Shaping a nanobody against a cupin protein

A phenylalanine on one strand of the target, a cupin domain-containing protein from Spirosomataceae, lay where the starting nanobody's CDR1 and CDR3 loops met its surface. Every structure and binding effect described here was computed rather than measured.

Target: MFLKTAPLKTLPASFLFFLSLTTGFAQHQHDAKAEQKSNPLSFAPVFATMLTDPELKDYKMDSSLMTVAPGGQDTVAHRHDAELFGYIVEGKVEIGLDKGAPKTYSAGQMFYEKRKIMHSLTRNPDPSTPAKVLIIFIIKNGRPGYTKEYK

Starting binder: QVQLQESGGGLVQAGGSLRLSCAASGSLGGIYEMGWYRQAPGKEREFVATITFLRVASYADSVKGRFTISRDNAKNTVYLQMNSLKPEDTAVYYCAVIRSPFYYSGDDDIYWGQGTQVTVSS

The predicted pose of the binder on its target:
């Protein structure tokens, strides 16, 4: 869709130079605009609850509906400090985890992301239809301070 | 890109009450948690309470039944009502905004306020 404009080898060098030339000063201005504009992912909250079983008392469940725009792709790598399940409600989504080959999931299928796995790719391969994924987190209570304290 | 403005700390007698507030602004993204943590002199920062975007609250055992967290999503503001205060509650209280990288691009992001002092005298 956008990817016919530059050779790959030229892009890495230009890519590094843009990031380098946009050192700390340009990083403050351009990164916010470039990385947040045209975000192919959107999220709507669905349901959340404390888990009440005594063996799970320090955990909560949270969930959202992720929509991936037609042909949308997000390659920003991240890790999440939660157990995550994704169930495909509509369409198809390609998920890249760790260094493995990306896998495509269709409506009715489910994937699992263990705590702190590297999530490297979310892609909707359909150029005309959005994909919808129910995302479910199982999260330890107090995660933000808990995470900081264990660094 | 997230700014936090805290208020409501101060000095209070044991058994008294205080209400902390924290307003968040900037690049919050859609879904985020808010919370309160505290740090007493010579101790590590500890979890006090968090509240999800859908208002599910979690509390440290030491404050359950005495503290209540709430949020106003229209104002991006979190509150901590602290009742039945004890000298052990004396600490700097920090507001936090937590954005999961799955909901918003990037790694786990925690934004902290500058803290507000709560001192409970007996």
């Amino acid at each position: 869709m956008f990817l016919k404009t530059a050779p790959l080898k030229t892009l890495p060098a230009s890519f590094l130079f843009f990031l380098s030339l946009t050192t700390g000063f340009a990083q403050h201005q351009h990164d916010a605009k470039a990385e947040q504009k045209s975000n192919p992912l959107s999220f709507a909250p669905v349901f959340a609850t404390m888990l009440t079983d005594p063996e799970l008392k320090d955990y909560k469940m949270d969930s959202s509906l992720m929509t991936v725009a037609p042909g949308g792709q997000d390659t920003v790598a991240h890790r999440h400090d939660a157990e995550l399940f994704g169930y495909i409600v509509e369409g198809k989504v390609e998920i890249g985890l760790d260094k493995g080959a990306p896998k495509t999931y269709s409506a009715g299928q489910m994937f699992y992301e263990k705590r702190k796995i590297m999530h490297s790719l979310t892609r909707n391969p359909d150029p005309s239809t959005p994909a919808k994924v129910l995302i479910i987190f199982i999260i330890k209570n107090g995660r933000p301070g808990y995470t900081k304290e264990y660094k | 890109q997230v700014q936090l403005q805290e208020s409501g700390g101060g000095l209070v007698q044991a058994g008294g009450s205080l209400r902390l507030s924290c307003a968040a602004s900037g690049s919050l993204g859609g879904i985020y948690e808010m919370g309160w943590y505290r740090q007493a002199p010579g101790k590590e920062r500890e979890f006090v309470a968090t509240i999800t975007f859908l208002r599910v609250a979690s509390y440290a055992d030491s404050v359950k039944g005495r503290f209540t967290i709430s949020r106003d999503n229209a104002k991006n503001t979190v509150y901590l009502q602290m009742n039945s205060l004890k000298p052990e509650d004396t600490a700097v209280y920090y507001c936090a905004v937590i954005r999961s990288p799955f909901y918003y691009s990037g790694d786990d992001d925690i934004y902290w306020g500058q803290g507000t002092q709560v001192t409970v005298s007996s």

That residue was target Phe43. Numbering runs sequentially along each chain, without an antibody scheme, and all substitutions were in the binder. The starting binder served as the first lead.

The first design combined Thr52→Glu and Ser58→Thr in CDR2. Thr52 had rested on target Lys60, while Ser58 touched target Met50 and hydrogen-bonded to target Asn141. The change sharply decreased predicted affinity. No reliable pose emerged, so contacts could not assign the blame.

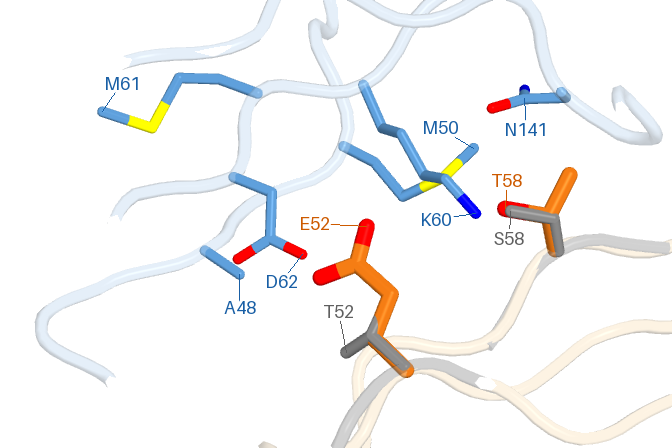
Thr52→Glu and Ser58→Thr, laid onto the earlier pose near target Met50, Lys60 and Asn141, with old side chains gray, new ones orange and target residues blue. Throughout, dashed lines are the polar contacts of just the one model drawn; the description keeps to bonds found in a majority of the models.

Ser27→His and Asp107→Gln replaced a CDR1 serine with no stable contact and a CDR3 aspartate that grazed target Arg79. When introduced, they had essentially no effect on modelled binding. Neither new residue engaged the target, and the shifted pose lost CDR3 contacts with target His80 and His119 at little apparent cost.

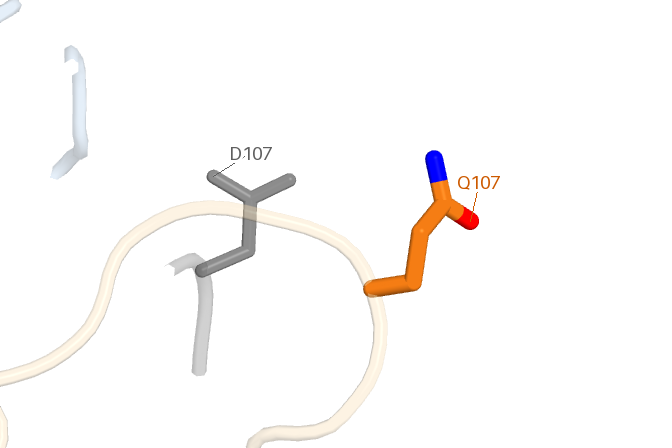
Asp107→Gln, with the old binder laid onto the new pose and no target residue near enough to draw.

The binder was next altered by Ser27→Thr alone, at the same unengaged position. Its predicted grip stayed about as it was. The pose shifted, but threonine also found no partner, suggesting that this position mattered little.

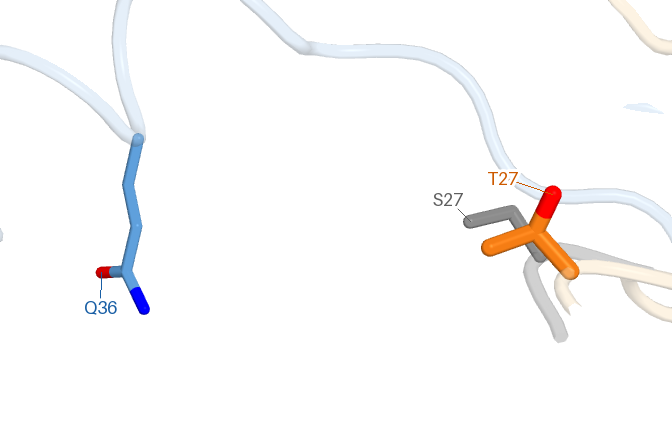
Ser27→Thr, shown with target Gln36.

Pro101→Ala removed a CDR3 ring that lay against target His78 and His80. The computed verdict was neutral, and the starting binder remained the current lead. In a different pose, alanine touched target Phe137 and Gly145 and made a backbone hydrogen bond to His80, perhaps an even trade.

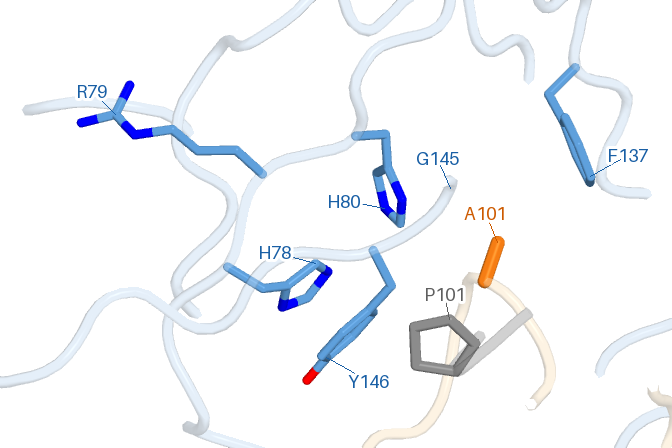
Pro101→Ala among target His78, His80, Phe137 and Gly145.

Ser58→Gly removed the side chain that met target Met50 and Asn141. Predicted association was favored over the current lead, and this design took its place. Glycine only brushed those residues, but the pose shifted: binder Thr50 now hydrogen-bonded to Asn141, and binder Glu33 moved clear of the like-charged target Asp62. Removing the side chain probably let the binder settle more comfortably.

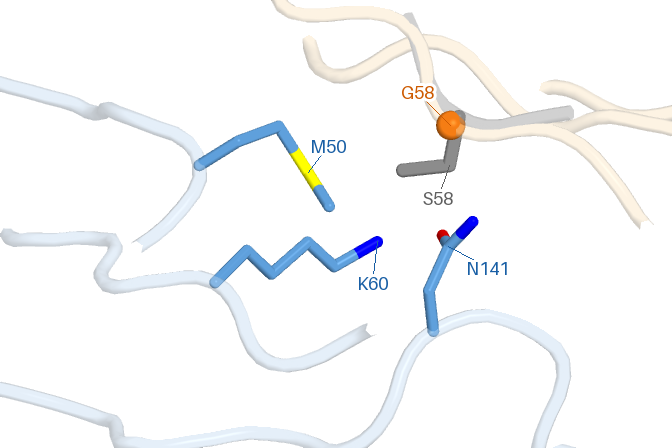
Ser58→Gly beside target Met50, Lys60 and Asn141.

Asp109→Glu lengthened a CDR3 acid that had no lasting contact. With it, modelled binding held steady, and the substitution was not kept. Glutamate likewise found no partner, although a shift in pose brought binder Glu33 back near target Asp62.

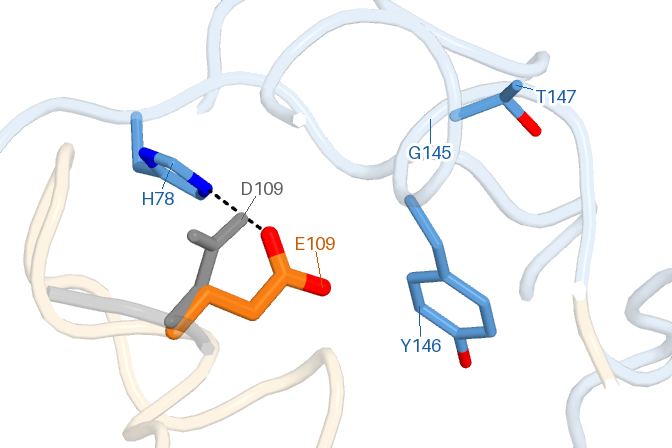
Asp109→Glu, shown with target His78, Tyr146 and Thr147.

Gly29→Leu and Gly58→Ser gave side chains to two glycines, one clear of the target in CDR1 and one skimming target Met50 and Asn141. Together they greatly decreased predicted affinity, leaving no trustworthy pose. Restoring serine undid an earlier gain, and leucine may have strained CDR1, but no contacts were available to test that idea.

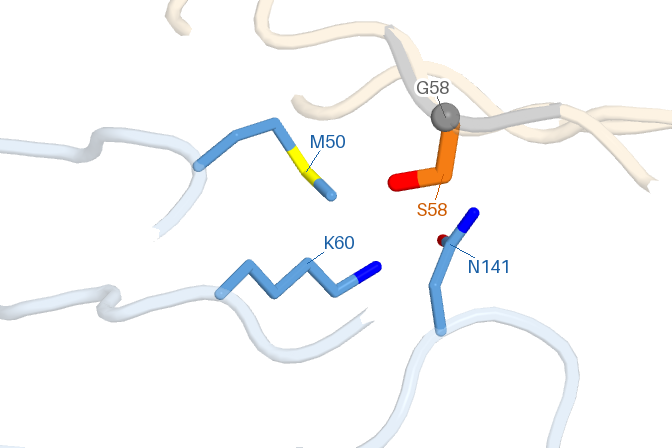
Gly58→Ser, laid onto the earlier pose near target Met50, Lys60 and Asn141.

Thr52→Ser and Phe53→Leu trimmed CDR2 residues that leaned on target Lys60 and Pro45, respectively. When introduced, they impaired modelled binding. Neither replacement held a contact, and binder Tyr37 lost its hydrogen bond to the backbone of target Gly142. The smaller side chains probably fell short of the surface.

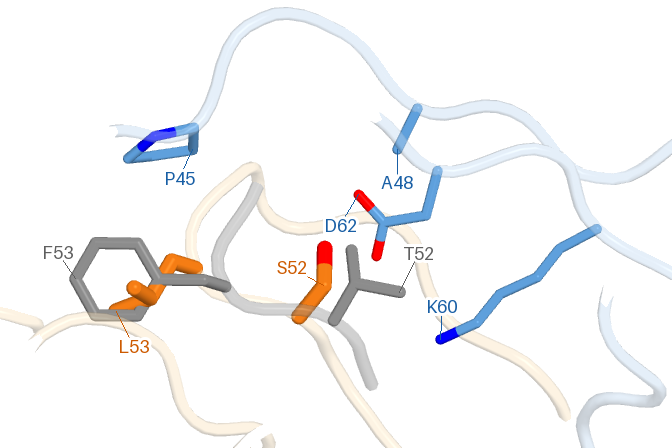
Thr52→Ser and Phe53→Leu near target Pro45 and Lys60.

The next design carried Leu54→Arg and Asp109→Lys. Leu54 had lain along target Pro45, Val46, Phe47 and Ala48, whereas Asp109 had no regular partner. The predicted grip was severely loosened, and no dependable pose remained. A charged arginine plausibly suited that nonpolar strand poorly, though the charge reversal at binder position 109 could also have contributed.

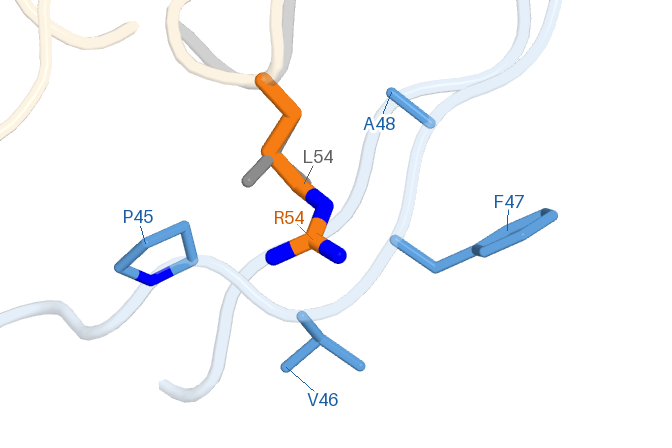
Leu54→Arg, laid onto the earlier pose along target Pro45 through Ala48.

Ile98→Leu and Ser105→Gly changed CDR3, where isoleucine made no persistent contact and serine grazed target Val76. The computed verdict was favorable, and this design became the current lead. Leu98 reached target Gly142, while Gly105 stayed free. In the shifted pose, binder Arg99 gained a backbone-to-backbone hydrogen bond with target Gly145 and rested on Tyr146, although binder Thr50 lost its hydrogen bond and Phe102 some packing. Leucine's shape, glycine's flexibility or both may have seated CDR3 against this target loop.

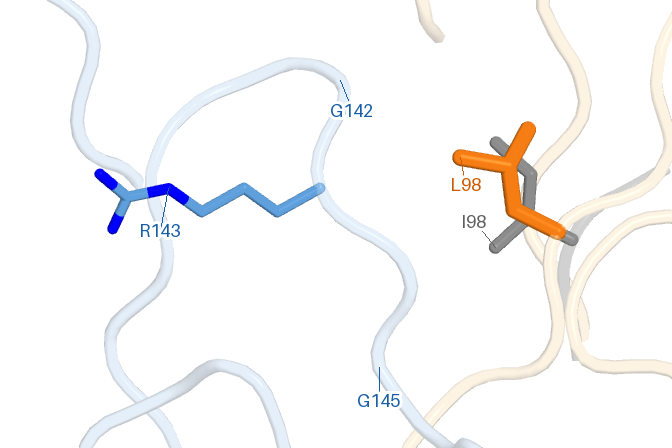
Ile98→Leu beside target Gly142, Arg143 and Gly145.

Phe102→Ser came with Asp107→Leu. Phe102 had covered target Phe43, Asp62 through Ser64, Ile135 and Phe137, while Asp107 formed a salt bridge with target Lys148. Predicted association was disfavored relative to the current lead. Serine retained only Phe43, and leucine kept a backbone hydrogen bond to target Tyr150 but lost the salt bridge. Either the reduced packing or the missing charge could explain the decline.

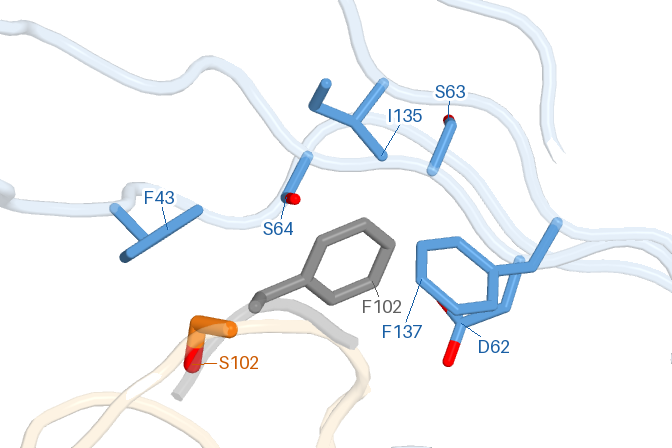
Phe102→Ser facing target Phe43, Ser64, Ile135 and Phe137.

Arg99→Leu and Pro101→Leu followed. Arg99 had engaged target Gly145 and Tyr146, and Pro101 had touched target His80, Leu84, Phe137 and Gly145. With both leucines, modelled binding improved, making this design the current lead. Leu99 preserved the Gly145 backbone bond and Tyr146 packing, so neither required arginine. Leu101 lay against target Phe43 and Phe137, and binder Tyr103 gained target Val76, Tyr146 and Lys148, while binder Phe102 left target Asp62 through Ser64. Better nonpolar packing was a likely cause, though neither substitution was tested alone.

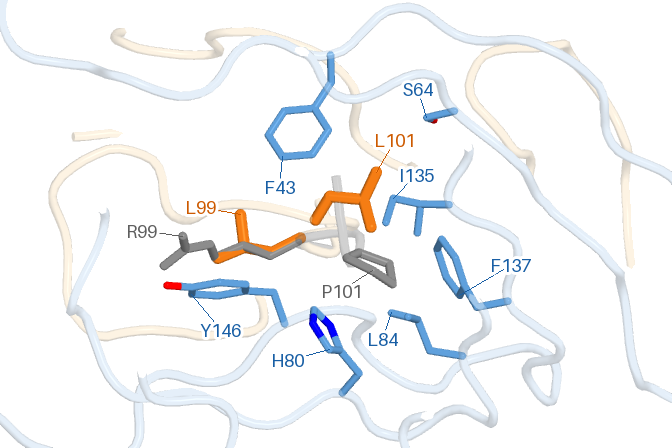
Arg99→Leu and Pro101→Leu among target Phe43, His80, Phe137 and Tyr146.

Gly58→Ser and Leu101→Pro restored two original residues. Glycine had lightly touched target Met50 and Asn141, and leucine had contacted target Phe43 and Phe137. The change decreased predicted affinity. Serine again hydrogen-bonded to Asn141 and proline recovered its previous partners, but binder Tyr103 lost target Val76 and Tyr146, and binder Lys64 lost its salt bridge with target Asp58. The restored contacts apparently did not repay those losses.

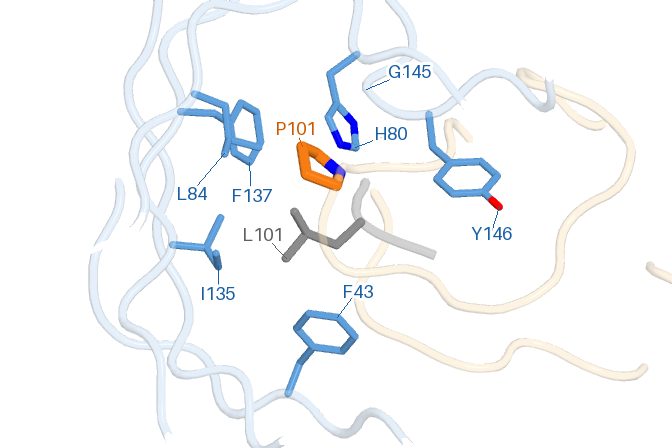
Leu101→Pro among target Phe43, His80, Leu84 and Phe137.

Leu101→Val and Tyr103→Pro replaced the leucine on target Phe43 and Phe137 and the tyrosine on target Val76, Tyr146 and Lys148. Introduced together, they impaired computed binding. Valine kept both phenylalanines, whereas proline kept only Tyr146. That pointed toward the missing tyrosine ring, without clearing valine.

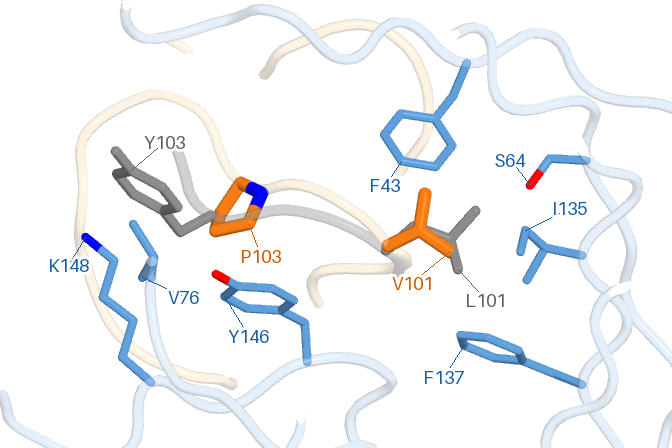
Leu101→Val and Tyr103→Pro near target Phe43, Val76, Phe137, Tyr146 and Lys148.

Leu54→Val and Val56→Thr altered CDR2, where Leu54 touched target Pro45, Phe47 and Ala48, and Val56 touched target Ala48, Thr49 and Met50. The predicted grip was loosened. Val54 no longer reached target Phe47, and Thr56 lost Met50 while hydrogen-bonding to the Ala48 backbone. The new polar bond seemingly could not replace the nonpolar coverage.

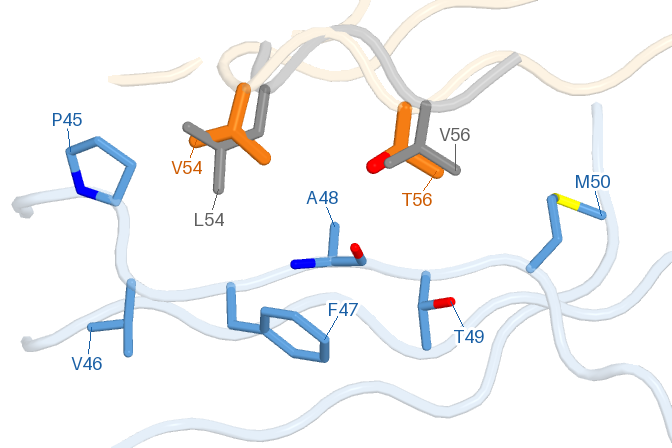
Leu54→Val and Val56→Thr along target Pro45 through Met50.

The best design overall therefore carried Ser58→Gly, Ile98→Leu, Arg99→Leu, Pro101→Leu and Ser105→Gly. It was predicted to bind far better than the starting binder, with a confidently modelled interface.

Final binder: QVQLQESGGGLVQAGGSLRLSCAASGSLGGIYEMGWYRQAPGKEREFVATITFLRVAGYADSVKGRFTISRDNAKNTVYLQMNSLKPEDTAVYYCAVLLSLFYYGGDDDIYWGQGTQVTVSS

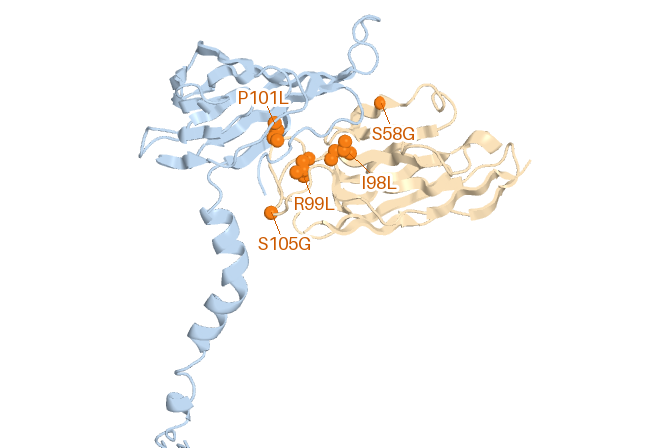
The whole final complex, with the target pale blue, the binder pale orange and side chains that differ from the start as orange spheres.

The predictions favored a binder that covered the target strand from Phe43 to Met50 with nonpolar side chains, here Ile31, Phe53, Leu54 and Val56, and had glycine at position 58. In CDR3 they favored Leu101 against target Phe43 and Phe137, Leu98 and Leu99 along the target loop from Gly142 to Tyr146, and aromatic rings at binder positions 102 and 103. Salt bridges accompanied this packing, including binder Glu33 with target Lys60 and binder Asp107 with target Lys148. The warnings came from paired substitutions and so were less certain individually, but the predictions argued against shrinking the binder's contact residues, placing charge at its positions 52 or 54, making position 56 polar, or returning a side chain to position 58.